# An antibody Fv against an archaeal DUF86 domain-containing protein

Target sequence: MQKSYEVLDKIKELRNLSNEIEKRLEKDGLSITNIPKEQLFNHNIKNIIGAMEGLLRNEPQERHVIRLEKEIPDAYNNINKIKESAPGRLNSVHLDNIKDLVTFLEKAYPRL

Starting heavy (HC) and light (LC) chains: VH: EVKLVESGGGLVQPGGSLRLSCATSGFTISNYLMAWVRQPPGKALEWLAFISSKFYGSTTDYSASVKGRFTISRDNSQSILYLQMNTLRAEDSATYYCARSLGWPYYLLYWGQGTLVTVSA VL: QVLMTQTPLSLPVSLGDQASISCRSSQSLLNEYGRNLLEWYLQKPGQSPKLLIYKASNRASGVPDRFSGSGSGTDFTLKISRVEAEDLGVYYCFQTLTTPYTFGGGTKLEIK

The two are predicted to dock like this:
Amino acid sequence: MQKSYEVLDKIKELRNLSNEIEKRLEKDGLSITNIPKEQLFNHNIKNIIGAMEGLLRNEPQERHVIRLEKEIPDAYNNINKIKESAPGRLNSVHLDNIKDLVTFLEKAYPRL
Amino acid sequence: EVKLVESGGGLVQPGGSLRLSCATSGFTISNYLMAWVRQPPGKALEWLAFISSKFYGSTTDYSASVKGRFTISRDNSQSILYLQMNTLRAEDSATYYCARSLGWPYYLLYWGQGTLVTVSA
Amino acid sequence: QVLMTQTPLSLPVSLGDQASISCRSSQSLLNEYGRNLLEWYLQKPGQSPKLLIYKASNRASGVPDRFSGSGSGTDFTLKISRVEAEDLGVYYCFQTLTTPYTFGGGTKLEIK
């Protein structure tokens, strides 16, 4: 399925960005003021990835849909909070790329 | 937990109007696609309309049988879904159900118990 | 407009029998991800409909495994491996590929 491969590629991109966040947080992980929101955001992203993978595997969808209905709005809110709280550990281009990927997945998951 | 209760059904004359209400609890109504489905006595189910979640722009669509006569809407502050029915006809006589999706597009997992509308001279 | 044709209109069974209900659509129900947007509902006497199957073959939460859905494109089947008294009622197929969304005419499962 060409469309399914497109979703898999977007998940791979999102996972790579999430891994970059983890590496940056581990390297800089002593800043107490920034760790909770960036770490919460990264857990939020990993939860989106896990639910999307479950839908692609045609797992029973109810728990994955319920998860996405919560996690996707939370991701948008977290991106906004990180952007508003001043230049942080994550640059604006990185956050914009994550937002674009989440937006793509938001439109795709109901059709999986 | 999730609860839907329809009301507002009754007897109405042909050409008349009626507004059905679907009181909801246990969820934020604007986060979900909501639908109206009807069933004439002894007949098959007929999908009538949906209103999409706020995340998809709260867009609406209708079956051909009611388009232009019926309007789906919701009041997010009161958690009520509405069906405004105008220019009623005898063939609109049915039990009317409201339903909530599990997600996009339309797995109608939660249904109300229905409200009866009878259009008769 | 997608026409949904169910057969048979009435299916008399003895308890413990296997039952098989057919639904045929006037056009393919496959979406861009290769999912069949076909649902099965049961309406027991005097009750609201209940979702049994979504995407042709996925059981909704709490639905016994004696219910199975199969088929693709335009041809779909709901099977009940061992009919119980609680399974009696009218079964409807429902397509959500394109508006207007359409139910089949129903199949009444009843005791011989």

Nothing here has been tested at the bench: all structures and binding effects are model predictions.

## Loops around the target's C-terminus

Round 1 puts valine in place of HC Tyr56, phenylalanine in place of HC Trp104, tryptophan in place of LC Tyr33 and glutamate in place of LC Ser61 (each chain is numbered sequentially; residues without HC or LC are the target's). It is predicted to bind far worse. The original residues touch Glu106, Pro110, both target termini and Glu62, but the variant cannot be placed reliably, leaving the cause unclear.

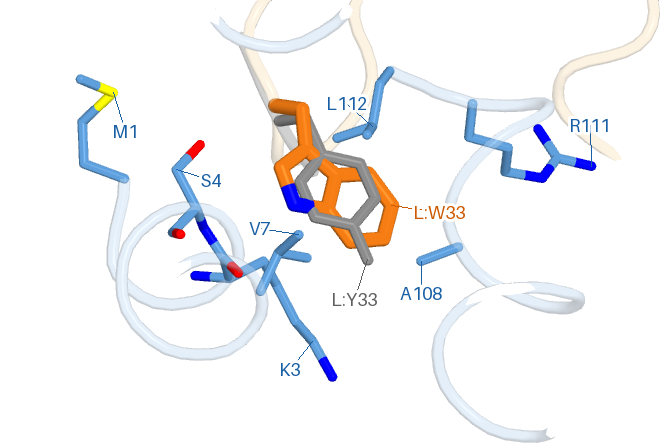
Tryptophan (orange) in place of LC Tyr33 (gray), with target residues including Lys3, Val7, Arg111 and Leu112 in blue. These views use one predicted model apiece and draw its polar contacts as dashes; the text counts only contacts that most of the models share.

Round 2, leucine in place of HC Tyr56 in CDR2, is predicted to bind better. Tyrosine hydrogen-bonds to the Glu106 backbone and touches Pro110; leucine instead lies against Thr103, Glu106 and Lys107, probably suiting their side-chain carbons. HC Ser53 also gains a bond to Glu106, although some contacts elsewhere lapse. This becomes the working design.

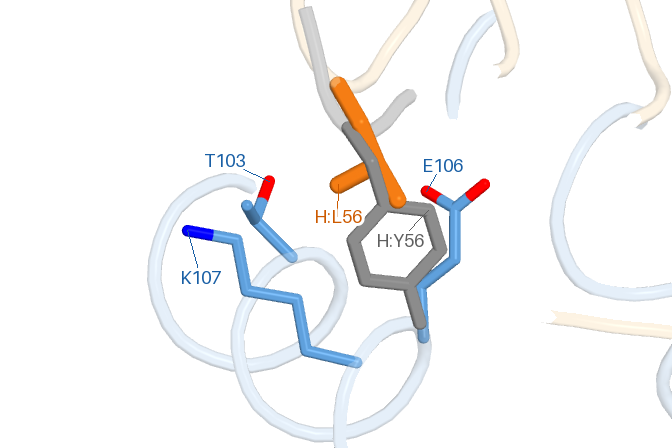
Leucine in place of HC Tyr56 near Thr103, Glu106 and Lys107, with the old binder overlaid on the new pose.

In round 3, valine in place of HC Asn31 and tyrosine in place of LC Lys55 are predicted to destabilize the complex severely. No dependable pose emerges. HC Asn31 had touched Pro73, and LC Lys55 had bonded to the Pro110 and Leu112 backbone, so losing that amine may matter.

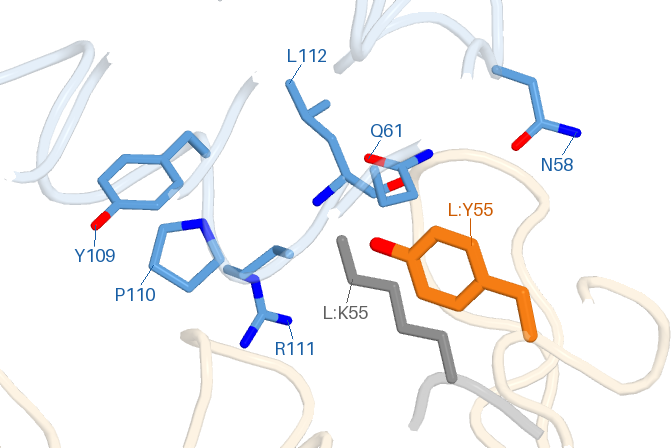
Tyrosine in place of LC Lys55, near Gln61, Pro110 and Leu112.

Round 4 combines histidine in place of HC Tyr32, alanine in place of HC Leu56, glutamate in place of LC Asn31 and isoleucine in place of LC Asn58. Predicted binding is much worse, with the pose uncertain. Alanine offers little of leucine's packing surface, and glutamate cannot donate LC Asn31's bond to the Arg111 backbone; either could contribute.

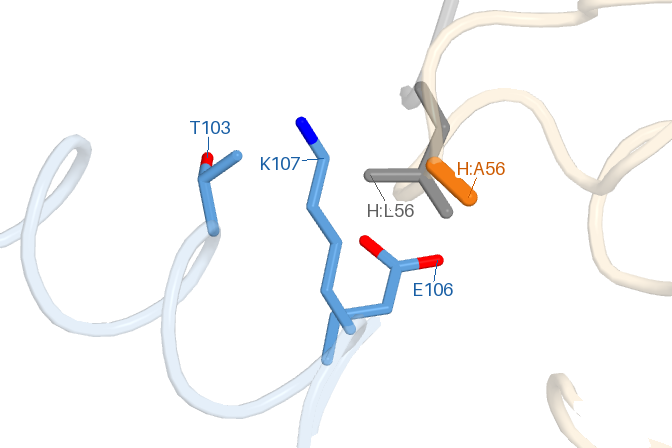
Alanine in place of HC Leu56, overlaid on the earlier pose near Thr103, Glu106 and Lys107.

## HC CDR3 and LC CDR1

Round 5 introduces serine in place of HC Trp104 and lysine in place of LC Arg35, which together are predicted to stabilize the complex. Serine rests on Pro110, which the bulky tryptophan only grazed. Lysine keeps the positive charge and the bonds to Asn58 and the Leu112 backbone, dropping one to Leu55. Both mutations join the working design.

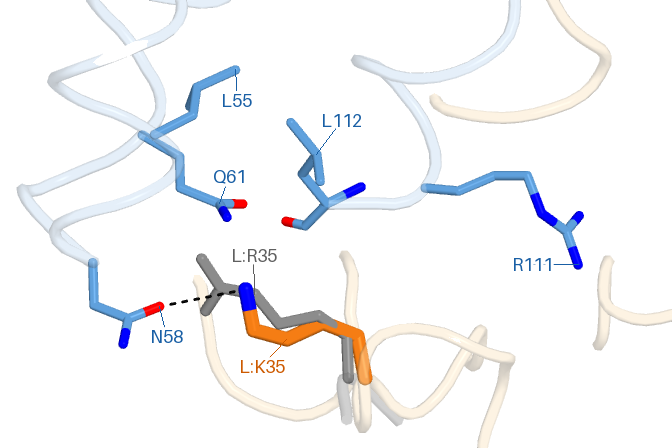
Lysine in place of LC Arg35, near Leu55, Asn58 and Leu112.

Round 6 has glutamine in place of HC Leu56, methionine in place of HC Tyr107, tryptophan in place of LC Lys35 and lysine in place of LC Ala60. It is predicted to bind far worse. The pose shifts: tryptophan loses both of LC Lys35's hydrogen bonds, glutamine trades packing for a backbone bond, methionine leaves Val65, and HC Arg100's salt bridge to Glu69 breaks.

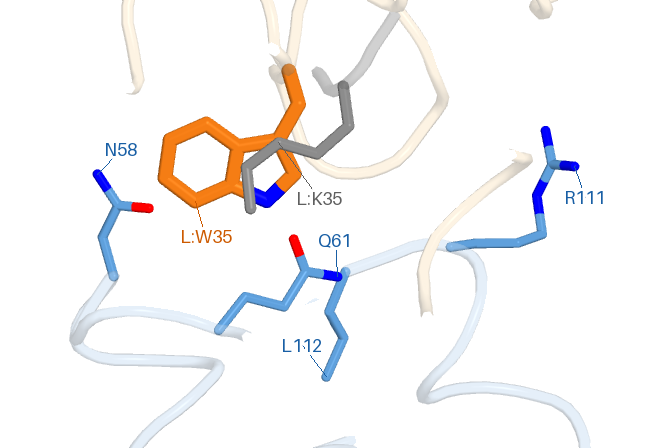
Tryptophan in place of LC Lys35, near Asn58 and Leu112.

With arginine in place of HC Pro105 and asparagine in place of HC Tyr106, round 7 is predicted to destabilize the complex greatly. Arginine reaches Pro110, but tyrosine's packing on Pro110 and Arg111 and its bond to Arg111 vanish. A positive charge near Arg111 may also be unfavorable.

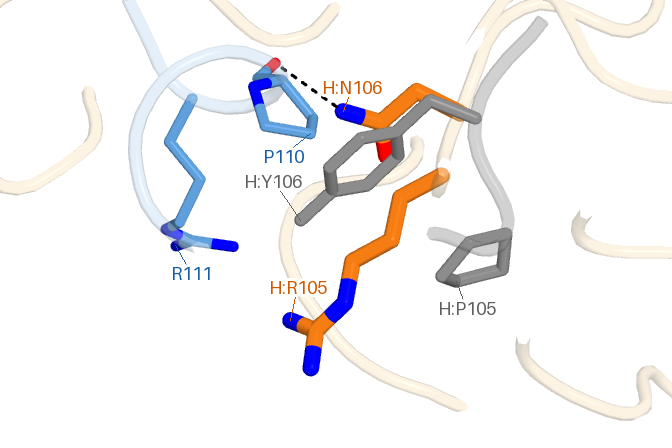
Arginine in place of HC Pro105 and asparagine in place of HC Tyr106, near Pro110 and Arg111.

## The faces around Glu69 and Pro110

Round 8 changes only the HC: histidine in place of Tyr32, threonine in place of Ser53, tyrosine in place of Phe55 and asparagine in place of Tyr106. The result is predicted to bind better and becomes the working design. Histidine adds a hydrogen bond to Glu69, and asparagine bonds to the Pro110 backbone. Threonine preserves the Glu106 bond, and tyrosine the packing on Pro73 and Tyr76. The histidine and asparagine, both seen in earlier setbacks, are tolerated in this company.

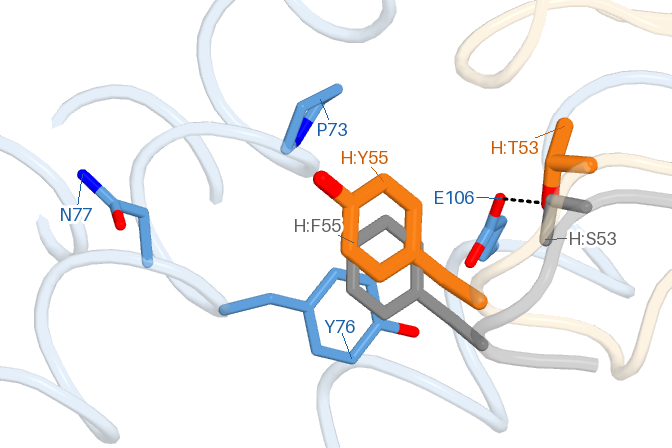
Tyrosine in place of HC Phe55 and threonine in place of HC Ser53, near Pro73, Tyr76 and Glu106.

Round 9 tries proline in place of HC Leu33, arginine in place of HC Leu56, tyrosine in place of HC Asn106 and phenylalanine in place of LC Tyr33. The set is predicted to bind worse. The new aromatics keep their predecessors' contacts, but arginine loses the packing on Lys107, perhaps through charge repulsion. HC Thr53's bond to Glu106 also goes.

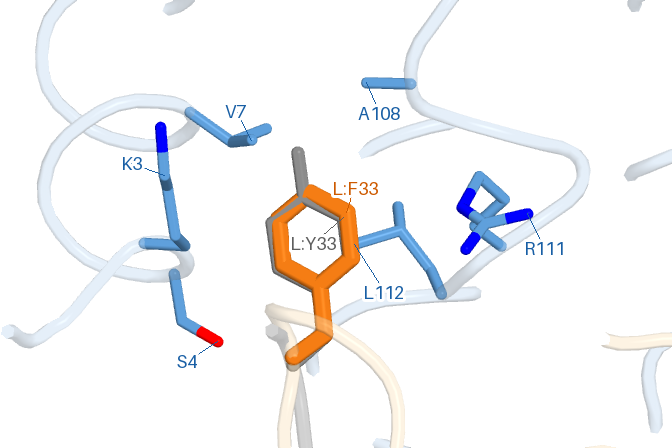
Phenylalanine in place of LC Tyr33, near Lys3, Val7, Arg111 and Leu112.

Round 10 brings isoleucine in place of HC Lys54, valine in place of HC Pro105, methionine in place of LC Leu37 and tyrosine in place of LC Leu97. These are predicted to stabilize the complex, and all enter the working design. Valine meets hydrophobic Val65, Tyr109 and Pro110, where proline made no lasting contact, and HC Ser104 now bonds to Glu106 and Tyr109. Methionine stays against Arg111, which the new tyrosine's backbone bonds to; isoleucine has no steady partner. Credit cannot be divided among them.

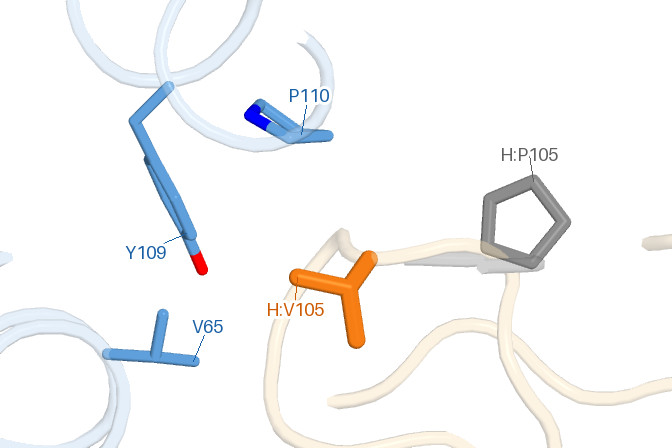
Valine in place of HC Pro105 near Val65, Tyr109 and Pro110, with the old binder overlaid on the new pose.

## Gln61, the charged contacts and their neighbors

Round 11, asparagine in place of framework residue LC Tyr54, is predicted to bind about equally well and is not adopted. The shorter side chain scarcely reaches Gln61, suggesting the ring's packing there contributes little.

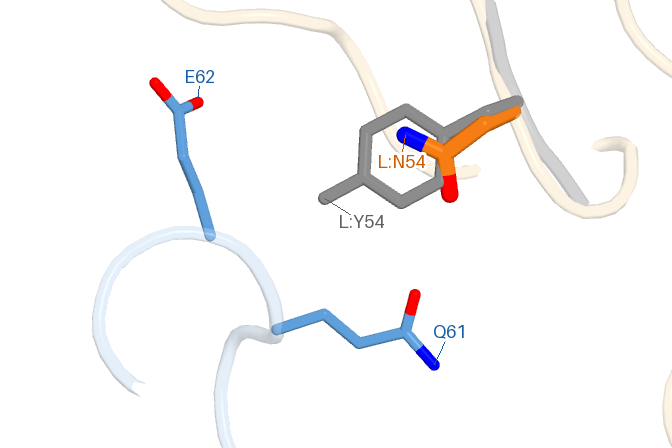
Asparagine in place of LC Tyr54, near Gln61 and Glu62.

In round 12, isoleucine in place of HC Arg100 and aspartate in place of LC Lys35 are predicted to destabilize the complex heavily. The pose is unreliable. Isoleucine cannot form the Glu69 salt bridge, and aspartate cannot donate lysine's bonds to Asn58 and Leu112, so both are plausible causes.

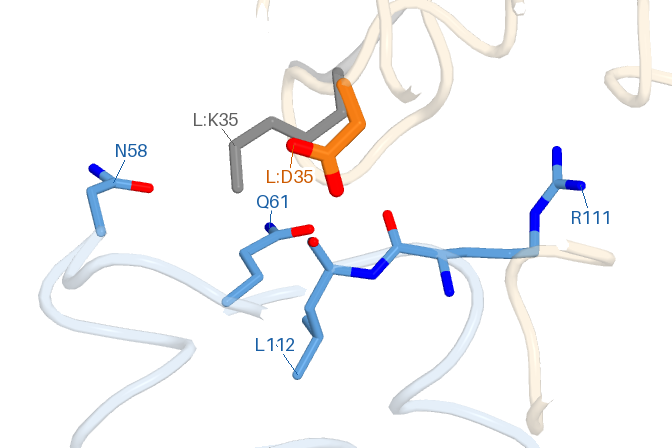
Aspartate in place of LC Lys35, overlaid on the earlier pose near Asn58 and Leu112.

Round 13 places tyrosine in place of HC Ser101 and is predicted to bind worse. Serine has no steady target contact and the ring only brushes Glu69, yet HC Ser104 loses its bonds to Glu106 and Tyr109. The added bulk probably disturbs CDR3.

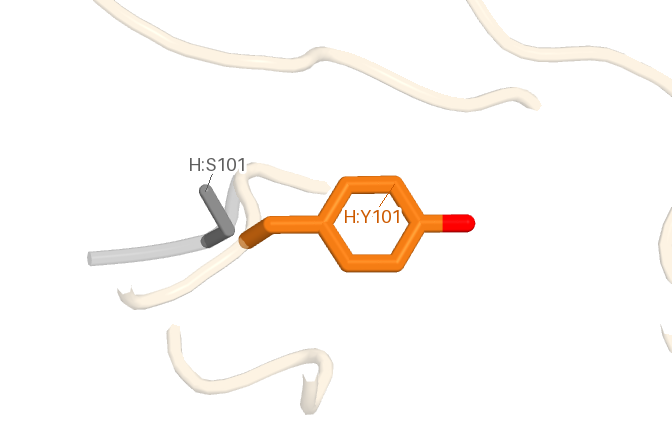
Tyrosine in place of HC Ser101.

Round 14 pairs tyrosine in place of HC Ser101 with glutamine in place of LC Thr98, and is again predicted to bind worse. Neither residue at LC 98 engages the target, and the same HC Ser104 bonds disappear, pointing to the tyrosine.

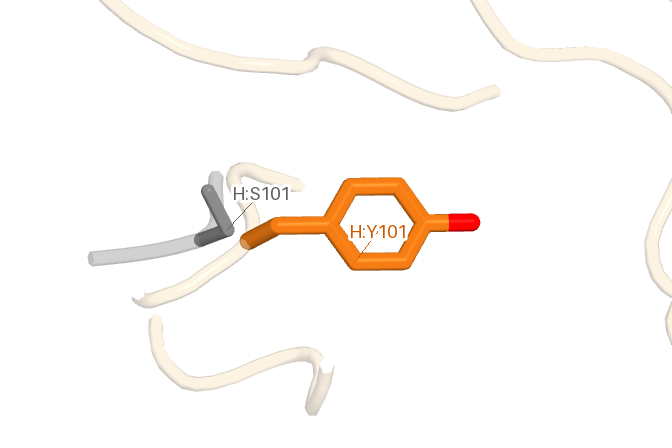
Tyrosine in place of HC Ser101, as modelled in round 14.

Threonine in place of HC Ser52, in round 15, leaves predicted binding essentially unchanged. Neither side chain holds a target contact, and serine stays.

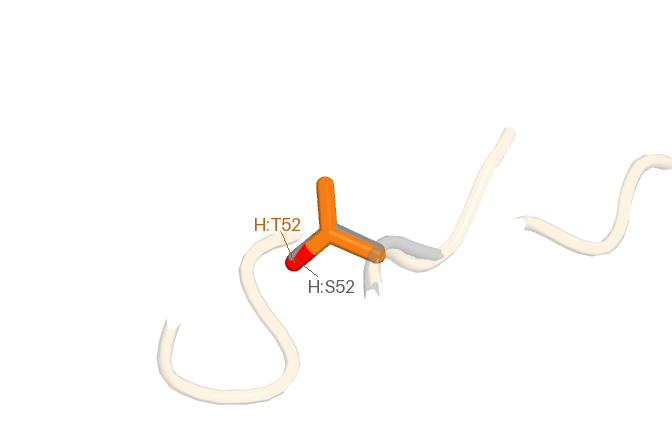
Threonine in place of HC Ser52.

Round 16 uses isoleucine in place of HC Thr53, phenylalanine in place of LC Glu32, isoleucine in place of LC Gly34 and glycine in place of LC Tyr54. It is predicted to bind much worse. The Arg111 salt bridge, the Gln61 packing and the bonds from HC Thr53 and Ser104 to Glu106 are lost. Nonpolar groups probably serve these charged partners poorly.

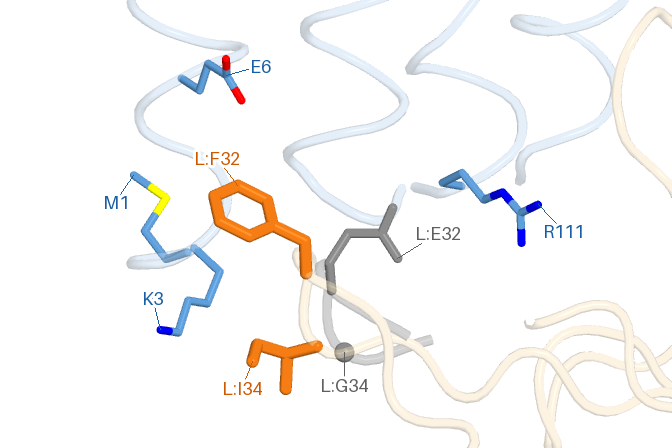
Phenylalanine in place of LC Glu32 and isoleucine in place of LC Gly34, near Met1, Lys3 and Arg111.

## The whole interface

The best design comes from round 10, carries the mutations of rounds 2, 5, 8 and 10, and is predicted to bind far better than the start.

Its sequence: VH: EVKLVESGGGLVQPGGSLRLSCATSGFTISNHLMAWVRQPPGKALEWLAFISTIYLGSTTDYSASVKGRFTISRDNSQSILYLQMNTLRAEDSATYYCARSLGSVNYLLYWGQGTLVTVSA VL: QVLMTQTPLSLPVSLGDQASISCRSSQSLLNEYGKNMLEWYLQKPGQSPKLLIYKASNRASGVPDRFSGSGSGTDFTLKISRVEAEDLGVYYCFQTYTTPYTFGGGTKLEIK

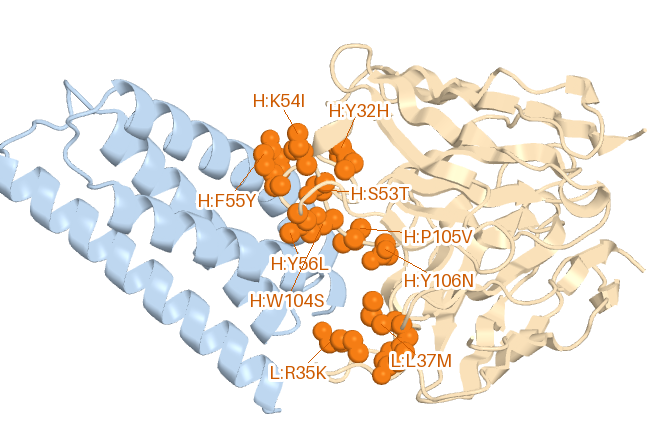
The final complex, with the target pale blue, the binder pale orange and changed side chains as orange spheres.

The predictions favor polar partners for the target's charges: LC Glu32 for Arg111, HC Arg100 and His32 for Glu69, and small hydroxyl side chains at HC 53 and 104 for Glu106. Around the C-terminal backbone they favor hydrogen-bond donors, namely LC Asn31, Lys35 and Lys55.

The favored packing comes from leucine at HC 56, valine at HC 105, and aromatics at HC 55 (against Pro73 and Tyr76) and LC 33 (across both termini). Only the leucine's benefit is isolated.

The predictions argue against bulk at HC 101 and, less certainly because those mutations come in groups, against removing the salt bridges or putting aromatic or acidic residues in place of the LC lysines.